User: The target is the Carrier domain-containing protein from Actinoplanes utahensis.

Target sequence: MGMGEAQPTEEAVLAMWAGILPHSPGPGVDFFDAGGQSLHLVQFLQQVYQRYRVDLEVTELFAEEFTARRAAAVIARAMEADAEVDDLADRLADLPEEEVMALLSDQTVEG

Starting binder: QSLSSSRKRLVRAIEMAGDLILNLVLNSDFSVETIEEIIEKTEEEFVEIAEEAIEEEEDEEIIEELKEAFEHFLEEVKEAKEALEERKKRQ

This is the structural model for those sequences.
């Protein structure tokens, strides 16, 4: 039913946090200022994985204020990074193994 | 008298990252493989961040706070890895 999953939005994150935290945080309120602790953060990461199929980097959670808007951006970037890795893997899978080894040893791939 | 809020934020981040990792092993539904990847990435990143911050910092009290948080973080990572290894062997 959730095919073509929707983009992570500030509103979606706020809804998740409202179900996790003891008090529903307003827009722009930092997760930890709203009473979020490590156990609440685990619950959030599980919901992110269940809905968006991404694992967030822990440093992103603490680098700056962790507002719902920033959390949505972190999720979106993780989704885009996974898509880029899948695209690269598909391109490499079409090559014979010897050509893949030559490319890696030559280091001519440009970003 | 003002304290560096960015350094206090970093000390707390190091402490909370360790707590988070341990709770991922003990209190989450993530797979062993996923948790293992999260631990490895987090340890590598926080080791680099903590070592750089300790090297750059000049305030002795803040250095000690960073070192204490980092030692606790490494201890929690070790505990998490041990607990995760036990889960792998019982599967």
């Amino acid at each position: 039913m959730g095919m073509g999953e929707a983009q992570p939005t500030e509103e979606a994150v706020l809804a998740m946090w409202a179900g996790i935290l003891p008090h529903s945080p307003g827009p722009g309120v930092d997760f930890f200022d709203a009473g979020g602790q490590s156990l609440h953060l685990v619950q959030f990461l599980q919901q992110v994985y269940q809905r968006y199929r991404v694992d967030l980097e822990v440093t992103e959670l603490f680098a700056e204020e962790f507002t719902a808007r920033r959390a949505a951006a972190v999720i979106a970037r993780a989704m885009e990074a996974d898509a880029e890795v899948d695209d690269l893997a598909d391109r490499l899978a079409d090559l014979p193994e010897e050509e893949v080894m030559a490319l890696l040893s030559d280091q001519t791939v440009e970003g | 008298q003002s304290l560096s809020s960015s350094r206090k934020r970093l000390v707390r981040a190091i402490e909370m990252a360790g707590d988070l990792i341990l709770n991922l092993v003990l209190n989450s539904d993530f797979s062993v493989e996923t948790i293992e990847e999260i631990i490895e990435k987090t340890e590598e990143e926080f080791v680099e961040i903590a070592e750089e911050a300790i090297e750059e910092e000049e305030d002795e009290e803040i250095i000690e706070e960073l070192k204490e948080a980092f030692e606790h973080f490494l201890e929690e990572v070790k505990e998490a890895k041990e607990a995760l290894e036990e889960r792998k062997k019982r599967q």

All structures and binding effects here are computed, not measured.

The first trial makes N23D and D29N in the binder. Asn23 hydrogen-bonds to target Ser38, and Asp29 has a backbone hydrogen bond with target Gln46. What happens?

Reply: The variant is predicted to bind more tightly and becomes the template. Both bonds persist, and Asn29 also rests against Gln46. Asp23 adds a hydrogen bond to the target's Leu39 backbone, plausibly because carboxylates accept such bonds well.

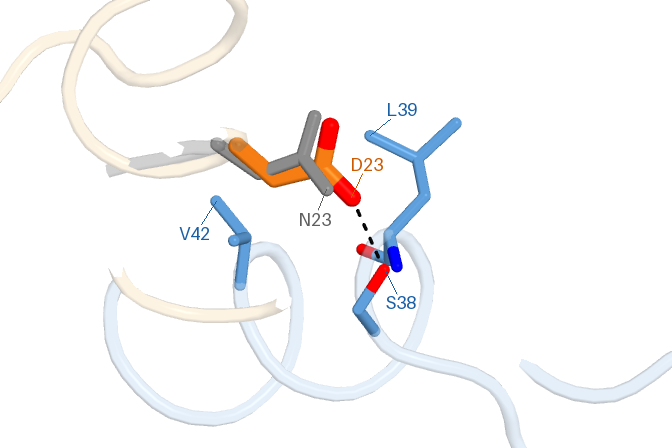
N23D near target Ser38, Leu39 and Val42, with the old side chain gray, the new orange and the target blue. Here and below, any dashes link polar atoms that lie close in one sampled model; the description keeps to bonds found in a majority of the models.

User: Next come D23M, F30V and E45A. Asp23 bonds to target Ser38 and Leu39, loop residue Phe30 lies against target Leu45, Gln46 and Tyr49, and Glu45 hydrogen-bonds to target Thr59.

Reply: Predicted binding is much weaker, with no reliable pose. Removing hydrogen-bonding groups and an aromatic ring together probably costs too much.

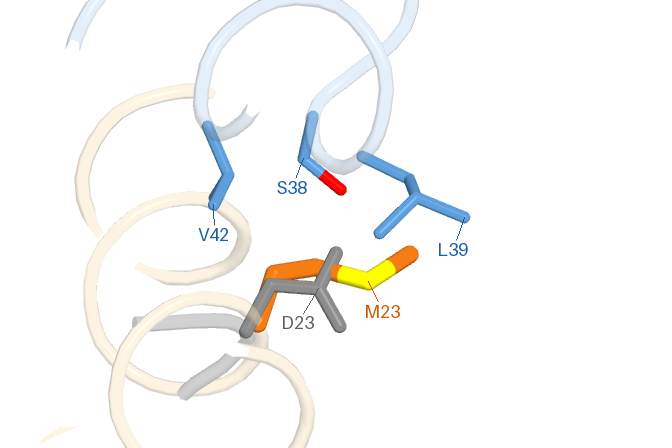
D23M, overlaid on the earlier pose, near target Ser38 and Leu39.

User: What about A17V, N27V and K41L? Ala17 grazes target Val58 and Phe62, Asn27 touches target Leu39, and Lys41 forms a salt bridge with target Glu57.

Reply: This is far inferior by the score. Both valines pack against those same partners, but Leu41 has no lasting contact. The lost charge pair may be responsible.

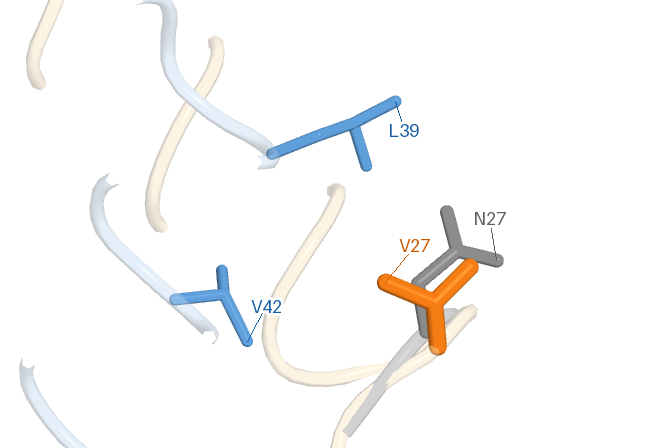
N27V beside target Leu39 and Val42.

User: And D19A, S28N and F46L? Asp19 brushes target Ser38, Ser28 brushes target Val42 and Gln46, and Phe46 sits against target Val58 and Thr59.

Reply: The design is predicted to bind far more weakly and cannot be placed confidently. Leucine may fill Phe46's space poorly, though the other changes could matter.

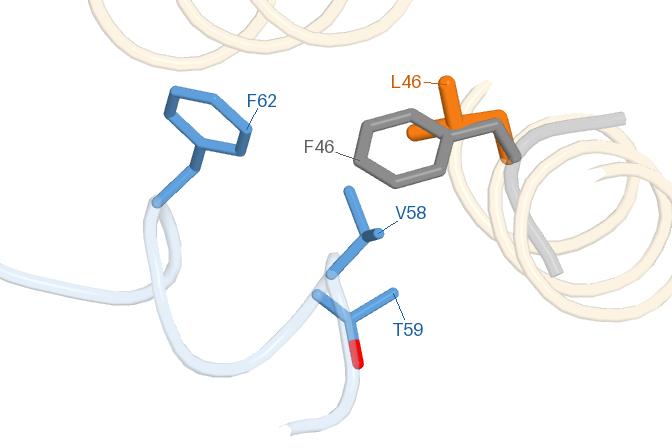
F46L, overlaid on the earlier pose, near target Val58 and Thr59.

User: How do D19N and T34N fare? The old residues only skim target Ser38 and Asp55, respectively.

Reply: They are inferior by the score. Asn19 still skims Ser38 and Asn34 hydrogen-bonds to Asp55, but binder Lys41 stops packing against target Glu57, perhaps outweighing that gain.

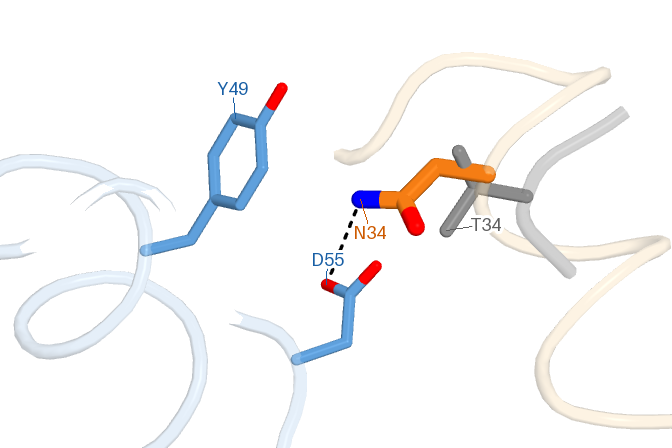
T34N near target Tyr49 and Asp55.

User: Now R7N, F46Y and E48V. Only Phe46 has steady contacts, with target Val58 and Thr59.

Reply: Tighter binding is predicted, and all three changes enter the template. Tyr46 keeps Thr59 but leaves Val58, Asn7 and Val48 make no steady contact, and binder Ile49 now meets Thr59. These contacts don't clearly explain the gain.

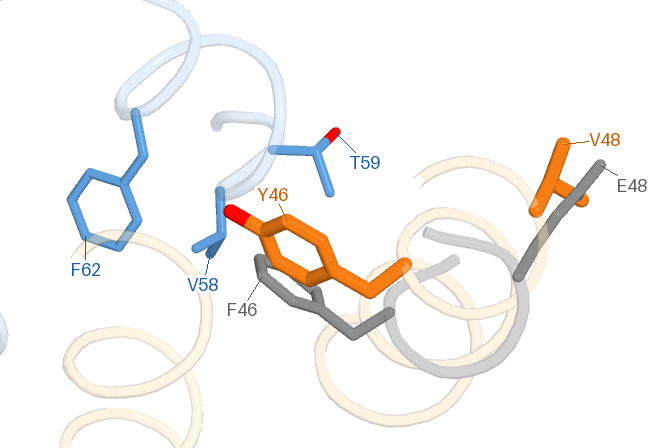
F46Y and E48V with target Val58, Thr59 and Phe62.

User: What of L24F and K41L? Leu24 rests on target Val42, and Lys41 pairs with target Glu57.

Reply: The result is much inferior by the score, without a dependable pose. Phenylalanine may crowd Val42, and leucine cannot form the salt bridge.

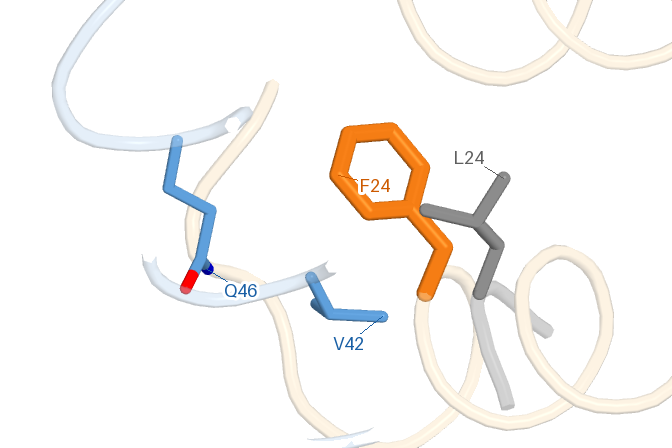
L24F near target Val42 and Gln46.

User: Take D23S, F30T and Y46N. Asp23 bonds to target Ser38, Phe30 covers target Leu45, Gln46 and Tyr49, and Tyr46 touches target Thr59.

Reply: These are predicted to bind much more weakly, and the placement is uncertain. Small polar side chains probably cannot replace two rings' packing.

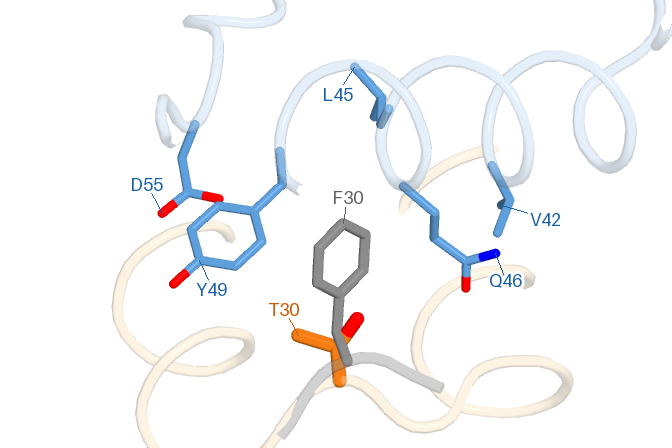
F30T, overlaid on the earlier pose, near target Leu45, Gln46 and Tyr49.

User: Then A13Y, K41Y and E45A? Ala13 sits against target Phe62, Lys41 pairs with target Glu57, and Glu45 bonds to target Thr59.

Reply: By the score this is far inferior, and no convincing pose emerges. Tyr13 may be too bulky beside Phe62, while both polar links are given up.

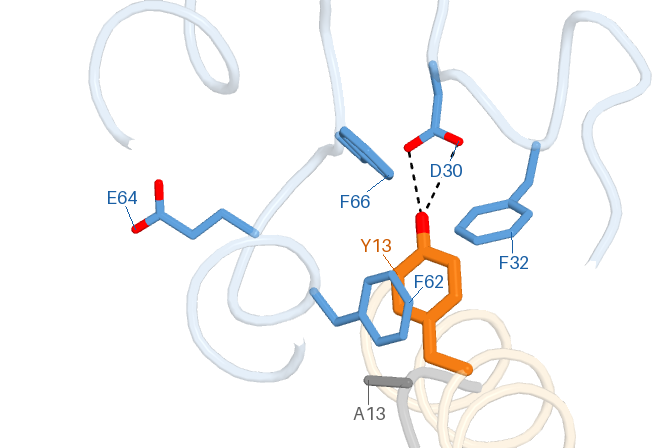
A13Y near target Phe32, Phe62 and Glu64.

User: Consider M16V and A17G. Both old residues touch target Phe62, and Met16 also reaches target Phe32.

Reply: Much weaker binding is predicted, with no trustworthy pose. Shorter side chains likely leave those rings uncovered, and glycine can loosen the helix.

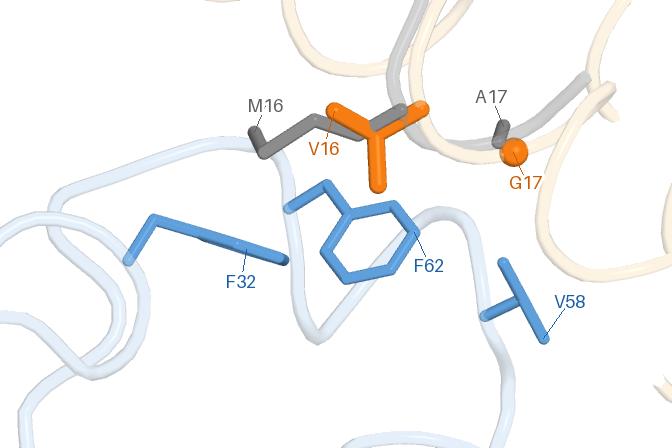
M16V and A17G near target Phe32, Val58 and Phe62.

User: What do F30E and Y46H do? Phe30 contacts target Leu45, Gln46 and Tyr49, and Tyr46 contacts target Thr59.

Reply: They leave the design far inferior by the score and its position unresolved. A charge probably suits the largely nonpolar Leu45 and Tyr49 surface poorly, though histidine may contribute.

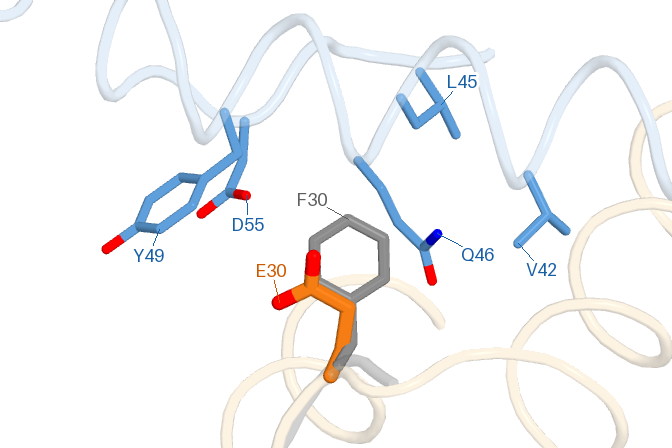
F30E, overlaid on the earlier pose, near target Leu45, Gln46 and Tyr49.

User: And F30N with T34N? Phe30 occupies that same patch, while Thr34 grazes target Asp55.

Reply: The pair is predicted to bind far more weakly, with no credible pose. An earlier variant containing T34N kept its pose, which points toward the missing ring.

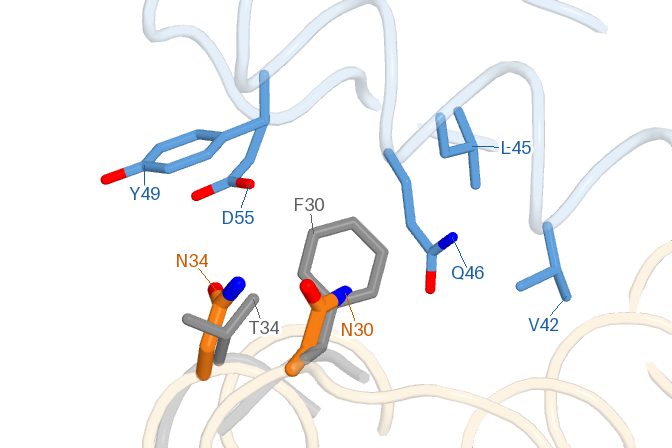
F30N and T34N, overlaid on the earlier pose, near target Leu45, Tyr49 and Asp55.

User: How about D19N and F30M? Asp19 brushes target Ser38, and Phe30 spans target Leu45, Gln46 and Tyr49.

Reply: Predicted binding is weaker. Asn19 still brushes Ser38. Met30 holds Leu45 and Gln46 but misses Tyr49, and binder Asn29 loses its backbone bond to Gln46. Methionine seems only a partial substitute for the ring.

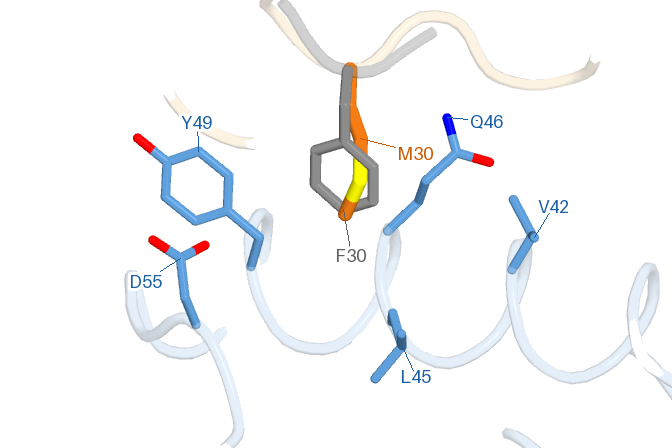
F30M beside target Leu45, Gln46 and Tyr49.

User: Next are K41M and Y46F. Lys41 forms the salt bridge with target Glu57, and Tyr46 leans on target Thr59.

Reply: This variant is far inferior by the score. Both new residues still touch those partners, but the salt bridge is gone. Earlier templates tolerated Phe46, so the lost positive charge is the likelier cause.

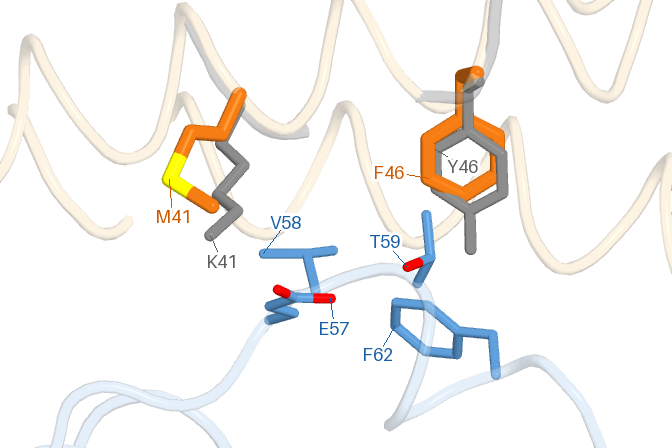
Y46F and K41M near target Glu57, Val58 and Thr59.

User: What about K41L with E45Y? Lys41 pairs with target Glu57, while Glu45 sits near that negative charge and hydrogen-bonds to target Thr59.

Reply: The design is predicted to bind much more weakly. Tyr45 packs against Thr59, which Leu41 only grazes. Binder Leu20 and Ile38 gain contacts, while Arg9, Thr42 and Tyr46 lose some. Relieving charge repulsion apparently cannot repay both lost polar links.

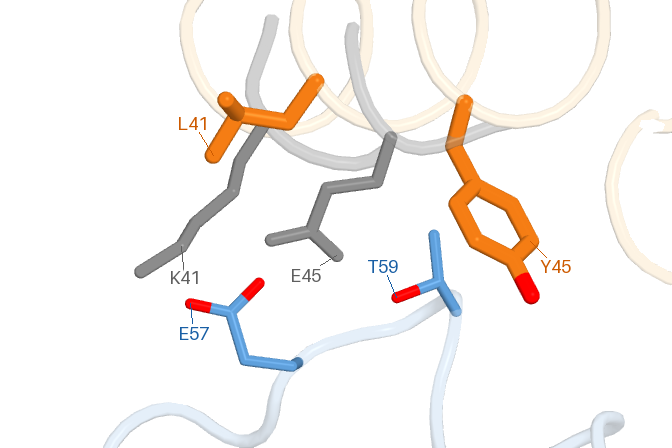
E45Y and K41L near target Glu57 and Thr59.

User: And R9Q, L24F and F30Y? Arg9 touches target Glu64, Leu24 touches target Val42, and Phe30 touches target Leu45, Gln46 and Tyr49.

Reply: They are much inferior by the score, with the pose in doubt. Added bulk or lost charge could be responsible, so tyrosine alone cannot be blamed.

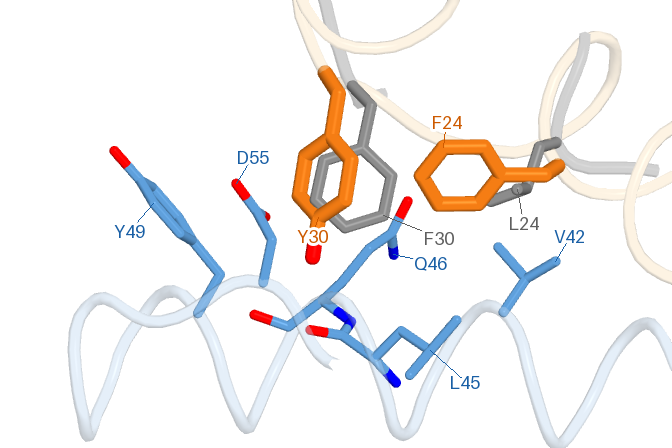
F30Y and L24F, overlaid on the earlier pose, near target Val42, Leu45 and Tyr49.

User: Now R9A and D19M. Arg9 lies against target Glu64, and Asp19 skims target Ser38.

Reply: Binding is predicted to be far weaker, and no pose is secure. Arginine may complement the acidic target loop, or methionine may fit badly beside Ser38.

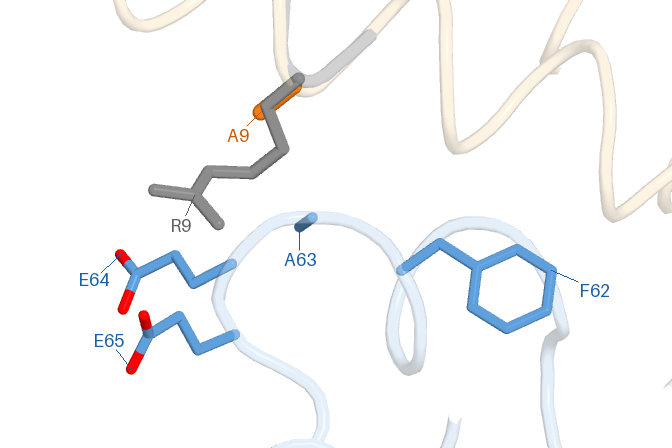
R9A, overlaid on the earlier pose, near target Glu64 and Glu65.

User: What happens with I49Q and E51L? Ile49 touches target Thr59, and Glu51 has no lasting contact.

Reply: The variant is superior by the score and becomes the template. Gln49 only brushes Thr59, and Leu51 has no steady partner. Binder Asp19 gains a backbone hydrogen bond with target Ser38, and binder Leu20 trades target Val42 for Phe62, so the benefit may be indirect.

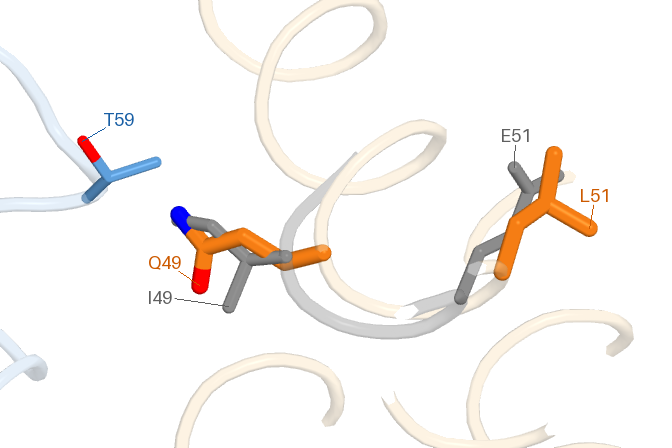
I49Q and E51L with target Thr59.

User: Which design is best overall?

Reply: That template, carrying R7N, N23D, D29N, F46Y, E48V, I49Q and E51L. It is predicted to bind far more tightly than the start, with a confidently modelled interface.

Final binder: QSLSSSNKRLVRAIEMAGDLILDLVLNSNFSVETIEEIIEKTEEEYVVQALEAIEEEEDEEIIEELKEAFEHFLEEVKEAKEALEERKKRQ

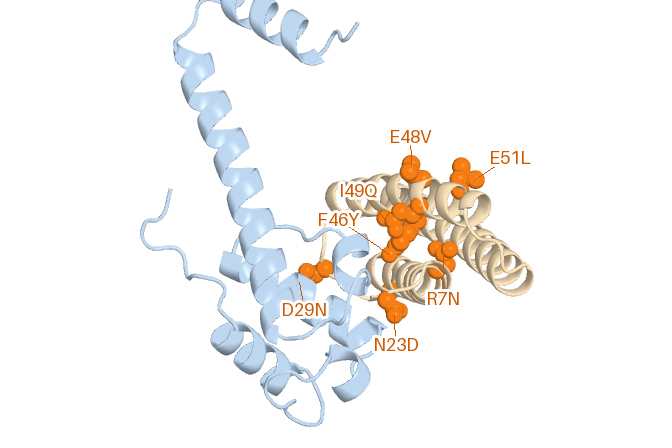
The final complex, target pale blue and binder pale orange, with changed side chains as orange spheres.

User: What does this target want from a binder?

Reply: The predictions favor a nonpolar face on the binder's first helix: small Ala13 and Ala17 against target Phe62, Met16 reaching target Phe32, Leu20 on target Leu41, Leu45, Val58 and Phe62, and Leu24 on target Val42. Binder Phe30 supplies a ring for target Leu45, Gln46 and Tyr49, and Tyr46 another for target Thr59.

Around this core, they favor binder Asp19 and Asp23 at target Ser38, Asn29 at target Gln46, Glu45 bonding to target Thr59, and positive Lys41 and Arg9 facing target Glu57 and Glu64.

Since changes always came in groups, individual roles remain inferences. Still, the predictions argue against removing those positive charges, replacing either ring with something small or polar, or adding bulk at binder positions 13 and 24.